The starting design was a 65-residue minibinder that laid two helices against a mostly helical surface of its target, a DUF1330 domain-containing protein from Alphaproteobacteria.

Target sequence: MTAFYIARVDITDRETYAEYARIAPGTVIAHGGKYRVRDGRTKTLEGKENNARNVVIEFPSFAQAEAWYNSPEYQAIIPTRQEASESDHFIVEGYW

Starting design: SVELSEEEEKELYGMLSGFYSLLAEVAKAPNMSKKQKKKAIKIIFKLMRKVIDAFEKEVEERRKQ

Here is the predicted structure of the unmutated complex.
Amino acid sequence: MTAFYIARVDITDRETYAEYARIAPGTVIAHGGKYRVRDGRTKTLEGKENNARNVVIEFPSFAQAEAWYNSPEYQAIIPTRQEASESDHFIVEGYW
Amino acid sequence: SVELSEEEEKELYGMLSGFYSLLAEVAKAPNMSKKQKKKAIKIIFKLMRKVIDAFEKEVEERRKQ
């Protein structure tokens, strides 16, 4: 059953976030993840206008998404992301 | 910066595989302080950035031919 990591990122330090964003994909690829949304065009339909950077990564399973997030190499770069942004992050199981 | 194809990304991140292993070793190091780990990770990022920049230039050159 596929799973998705979803993040809505409010970047507060663009240069520092860019460093994280250039490096993070290698950790994702190593765990079988594929970016499906990476700051693509967003249109707010209802609610408050939000210019957040949206990220969606598809993993072959919920367990692989968890293994990626908890991996030592990804955990090492999380502080850089946290210093540069305010965001929500979660993993959700796919429908199928 | 340049948008890489799926194949180009695989090539780049394959070249960086040792750096990801090093990040993992730093994260797990029992004999390093939090401050020492942060400093080491910053150095590793700087080196990875240089490799990424060089690879992106190479991709741009390939596309001109």

All structures and effects on binding described here are computed predictions, not experimental measurements.

On the binder's first helix, Y13 and Y20 hydrogen-bonded to the target backbone at R22 and I23, while A24, A27 and K28 gathered around the target's P72. On its second helix, I41, F45, M48 and I52 covered a largely nonpolar patch formed by the target's R22, I23, A76, I77 and T80. Salt bridges lined the edges, pairing the binder's E6, E9 and K38 with the target's K34, R38 and E83, respectively, and the binder's D53 and E56 with the target's R22. Each mutation was made in the best binder so far, called the parent, and judged against it.

The first design changed K to Q at position 28, on the first helix, and was predicted to be neutral. Glutamine rested against the target's P72 as lysine had, suggesting that this contact did not need a positive charge. The parent kept its lysine.

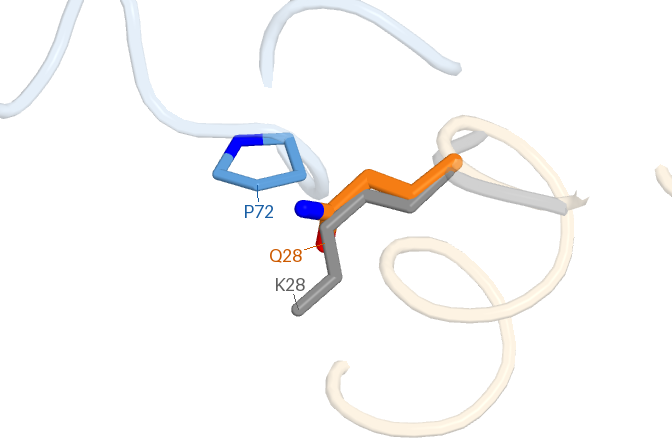
K to Q at position 28 beside the target's P72, with the old side chain in gray, the new one in orange and target residues in blue. Each close-up shows one of several predicted models, with close polar atoms joined by dashes; a bond that most other predictions lack is treated as absent in the text.

Changing A to G at position 24, one turn earlier, left computed binding about level. Alanine had sat against the target's P72 and E73, which glycine only grazed, and elsewhere the binder's R49 came close to the like-charged R22 of the target. The alanine's methyl group apparently contributed little, and the mutation was not retained.

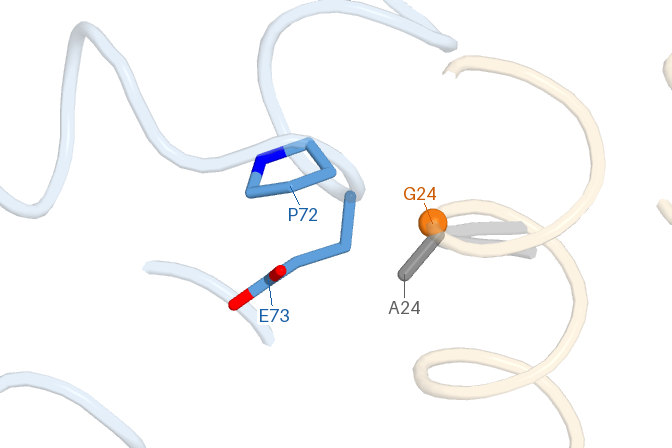
A to G at position 24, with the target's P72 and E73.

Next came L to R at position 23, which was predicted to be strongly deleterious. This first-helix leucine had only brushed the target's P72, E73, A76 and I77, yet with arginine the binder could no longer be placed reliably. A lightly touching residue may still occupy a space too confined or nonpolar for a long, charged side chain.

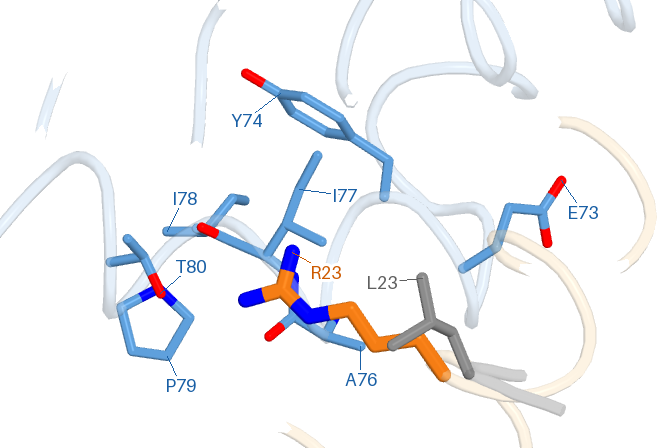
L to R at position 23, overlaid on the parent's pose near the target's E73, A76 and I77.

With R to L at position 49, on the second helix, computed binding went up sharply. Arginine had made only glancing contact with the target's E19 and R22. Leucine settled against both and reached the target's I23, while the binder's F45 gained contact with E19 as well. Charged residues have nonpolar stems, and leucine probably exploited these while removing a positive charge from the vicinity of R22. This design became the parent.

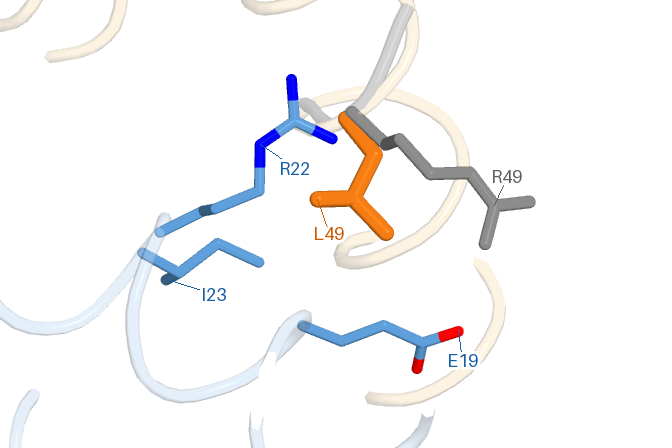
R to L at position 49, with the target's E19, R22 and I23.

The mutation K to Y at position 38 was expected to hurt badly. Lysine, early in the second helix, had formed a salt bridge with the target's E83, and the tyrosine design had no dependable binding pose. Either the lost charge or the bulky ring could have been responsible, and this design could not distinguish between them.

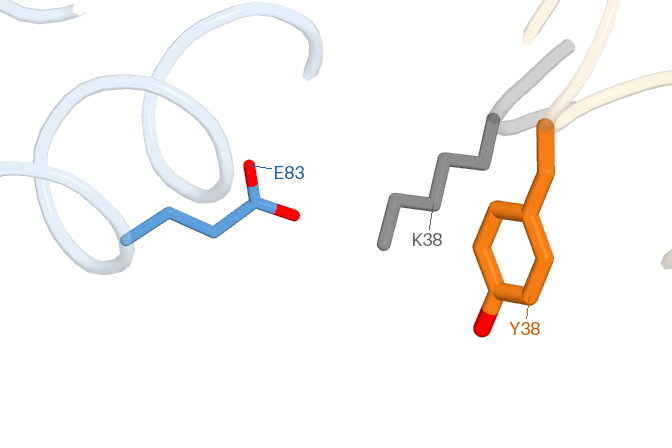
K to Y at position 38, overlaid on the parent's pose beside the target's E83.

Replacing Y with N at position 13 sent computed binding far down. The first-helix tyrosine had hydrogen-bonded to the backbone of the target's R22 and lain across its P25, G26 and I29. With asparagine, the placement of the binder became uncertain. Asparagine can form hydrogen bonds too, but it probably lacked the reach and broad surface needed here.

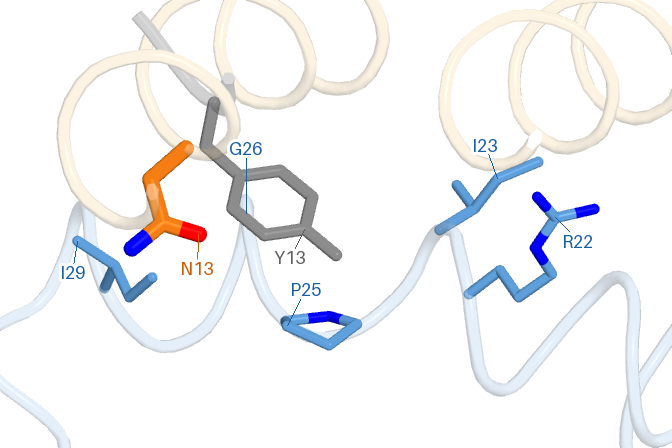
Y to N at position 13, overlaid on the parent's pose near the target's R22, P25, G26 and I29.

A design with F to M at position 45, in the middle of the second helix, was predicted to be beneficial. Methionine kept phenylalanine's contacts with the target's I23, I77 and T80 but gave up the one with E19, and the binder's K42 gained a salt bridge to the target's E83. A flexible nonpolar chain may have fitted this patch better than a rigid ring. The mutation was carried forward, giving a parent with both M45 and L49.

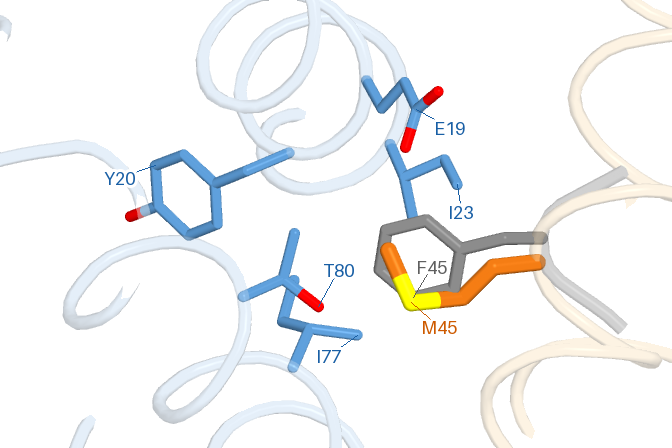
F to M at position 45, with the target's E19, I23, I77 and T80.

For K to A at position 28, the prediction was a large loss of binding. Lysine had leaned on the target's P72, and the alanine design yielded no trustworthy pose. Since glutamine had been tolerated in the starting design, the position seemed to need length more than charge, although that contact alone hardly explained so large an effect.

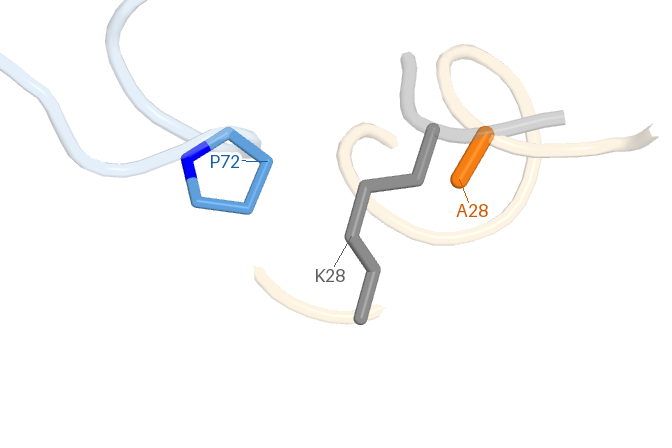
K to A at position 28, overlaid on the parent's pose beside the target's P72.

Swapping L for I at position 49 was predicted to make little difference. Isoleucine touched the same target residues, E19, R22 and I23, and the binder's K46 picked up a contact with E19. The site appeared to accept either branching pattern in an aliphatic side chain of this size. Leucine stayed.

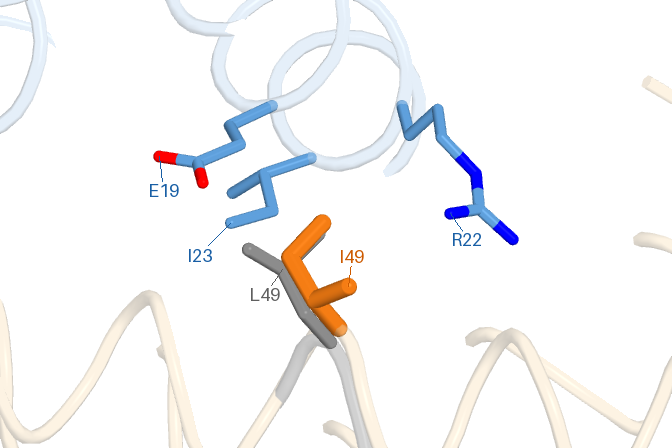
L to I at position 49, with the target's E19, R22 and I23.

The mutation Y to L at position 20 was predicted to be highly deleterious. This first-helix tyrosine had hydrogen-bonded to the backbone of the target's I23 and nestled against I23, G26 and T27, whereas leucine left the complex without a convincing arrangement. Nonpolar character was apparently not enough, though the ring and hydroxyl were lost together and their roles could not be separated.

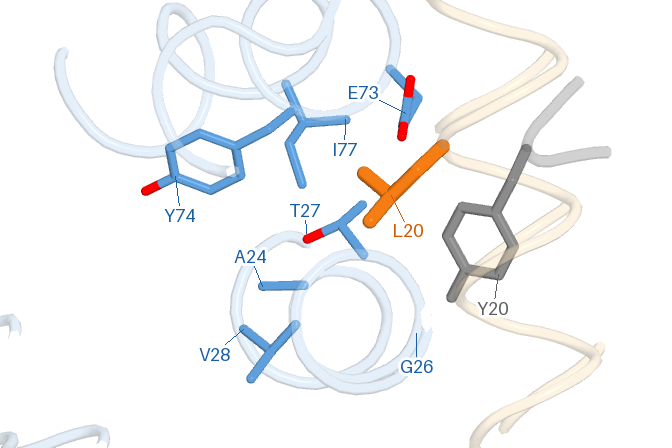
Y to L at position 20, overlaid on the parent's pose near the target's G26, T27 and I77.

Changing K to H at position 42, on the second helix, was expected neither to help nor to hurt. Lysine's salt bridge to the target's E83 disappeared, and histidine made no lasting contact with the target. That bridge therefore seemed dispensable, which suggested it had not been the main benefit of methionine at position 45. The parent was unchanged.

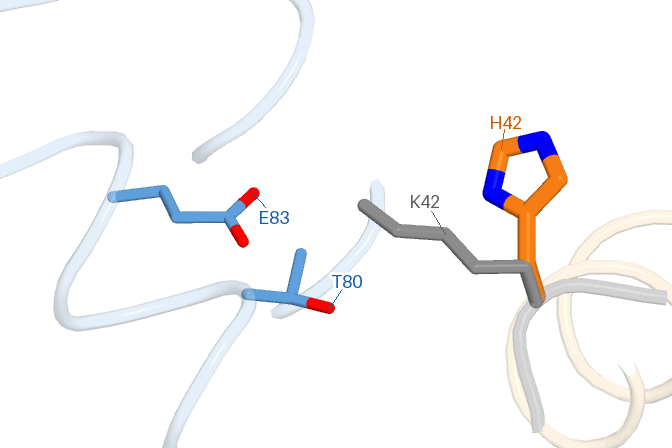
K to H at position 42, with the target's T80 and E83.

When L to R at position 23 was tried in the current parent, computed binding fell steeply. Leucine by now lay against the target's E73 and A76, and arginine again prevented a reliable placement. The nearby negative charge of E73 evidently did not make up for putting a large, charged group at this spot.

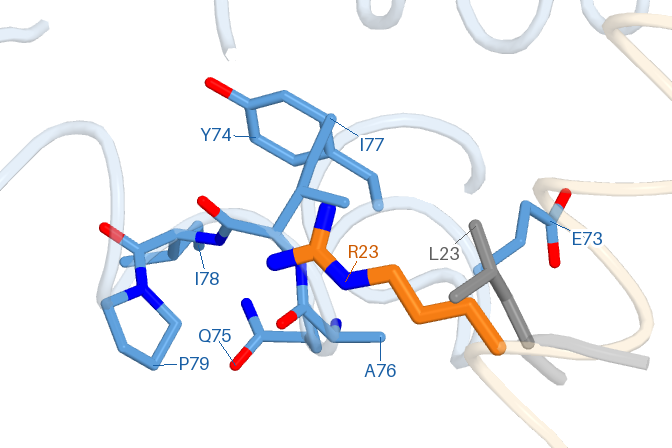
L to R at position 23, overlaid on the parent's pose near the target's E73, A76 and I77.

A design carrying E to A at position 9 was predicted to be neutral. Glutamate, early in the first helix, had paired with R38 on a strand of the target, and alanine had no persistent partner. Peripheral salt bridges often add little because water also satisfies their charges, which may have been the case here. The glutamate was kept.

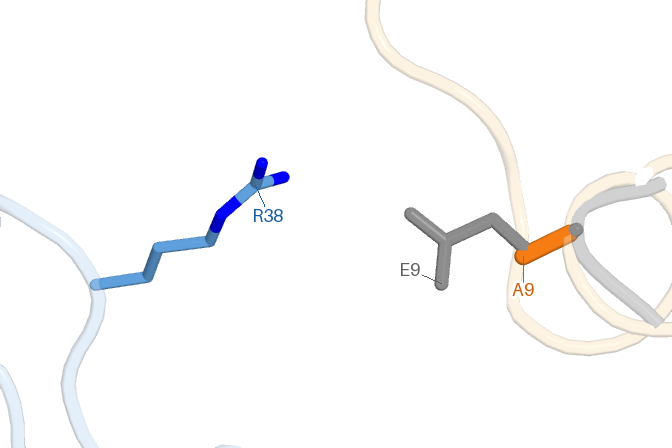
E to A at position 9, with the target's R38.

With M to R at position 45, computed binding went down. Arginine still touched the target's I23 and T80, and it added a salt bridge to E19 and a hydrogen bond to T80. However, it lost methionine's contact with the target's I77, and the binder's K42 no longer paired with E83. As that pairing had seemed dispensable, the likelier cause was trading nonpolar packing for a partly buried charge.

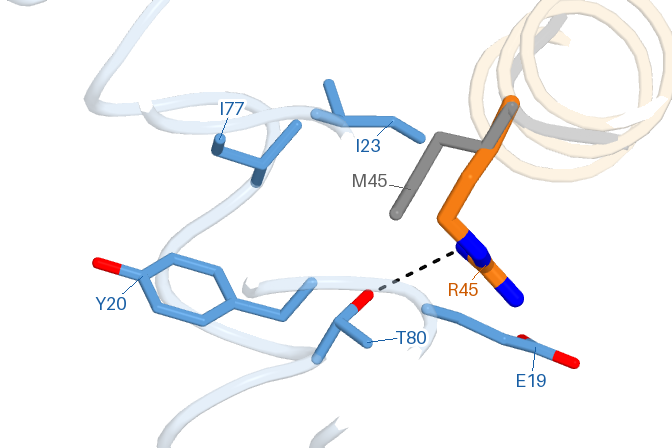
M to R at position 45, with the target's E19, I23, I77 and T80.

Putting F in place of L at position 49 was expected to hurt. Phenylalanine stayed against the target's E19 and R22 but missed I23, which both leucine and isoleucine had reached. The original arginine had missed it too, so access to the target's I23 may have been what set the better side chains apart.

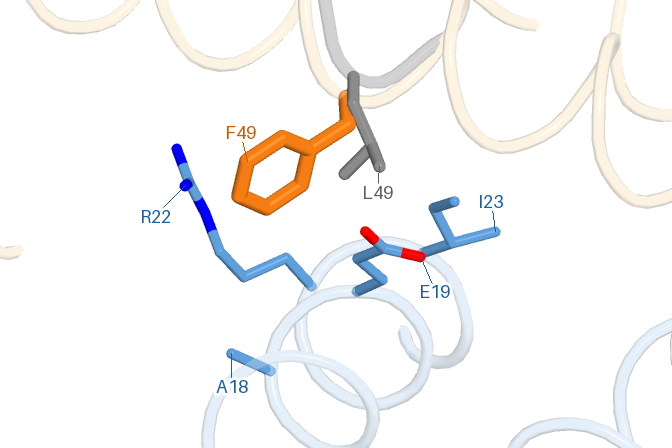
L to F at position 49, with the target's E19, R22 and I23.

The mutation A to I at position 27 was predicted to be severely deleterious. This first-helix alanine had sat directly on the target's P72, and with isoleucine no credible pose emerged. The two proteins probably approached too closely here to admit a larger, branched side chain.

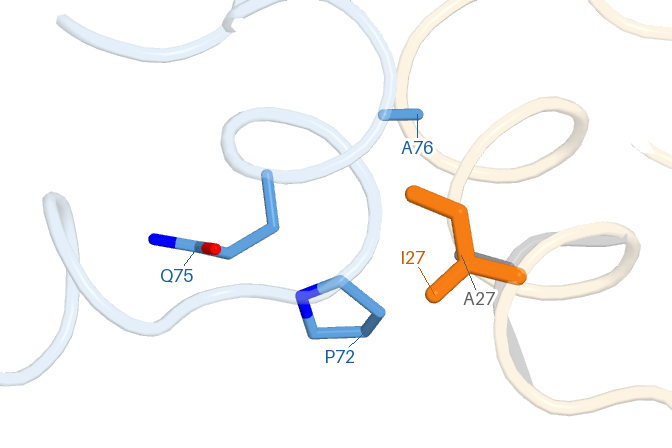
A to I at position 27, overlaid on the parent's pose near the target's P72 and A76.

Repeating K to Q at position 28 in the current parent left computed binding essentially unchanged. Glutamine again preserved lysine's contact with the target's P72, supporting the idea that reach mattered more than charge. Lysine remained.

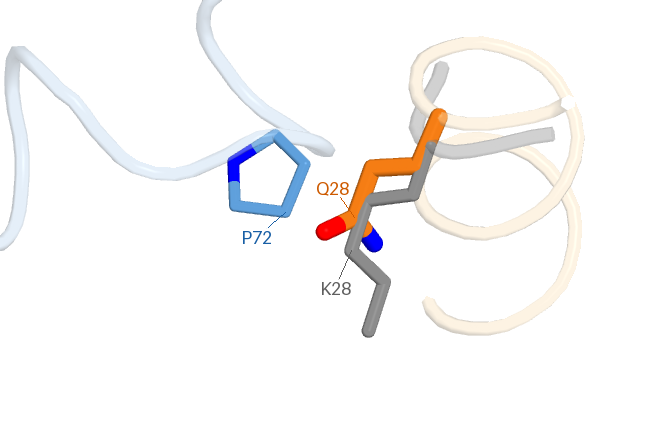
K to Q at position 28, with the target's P72.

The best design overall thus carried two mutations, R to L at position 49 and F to M at position 45. It was predicted to bind far better than the starting design, with a confidently modelled interface.

Final design: SVELSEEEEKELYGMLSGFYSLLAEVAKAPNMSKKQKKKAIKIIMKLMLKVIDAFEKEVEERRKQ

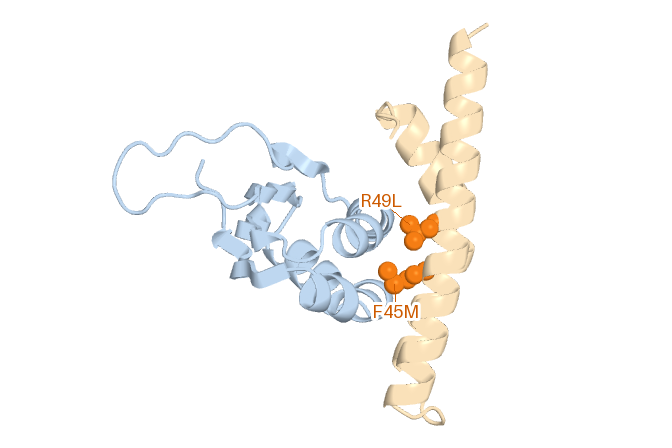
The final complex, with the target in pale blue, the binder in pale orange and the side chains that differ from the start as orange spheres.

For this target, the predictions favored medium-sized nonpolar side chains around its I23: methionine at binder position 45, reaching the target's I77 and T80, and leucine or isoleucine at position 49, lying along the target's E19 and R22. Arginine and phenylalanine did less well at both positions. The predictions also favored keeping the binder's Y13 and Y20, which combined broad packing with hydrogen bonds to the target backbone.

Around the target's P72 and A76, the preferred binder residues were small ones at positions 24 and 27, leucine at 23, and a longer side chain such as lysine or glutamine at 28. The salt bridges from the binder's E9 and K42 appeared optional, while those from its D53 and E56 persisted but went untested. The changes most disfavored in the predictions were replacing either tyrosine with a smaller residue, or introducing arginine at 23, isoleucine at 27, alanine at 28 or tyrosine at 38.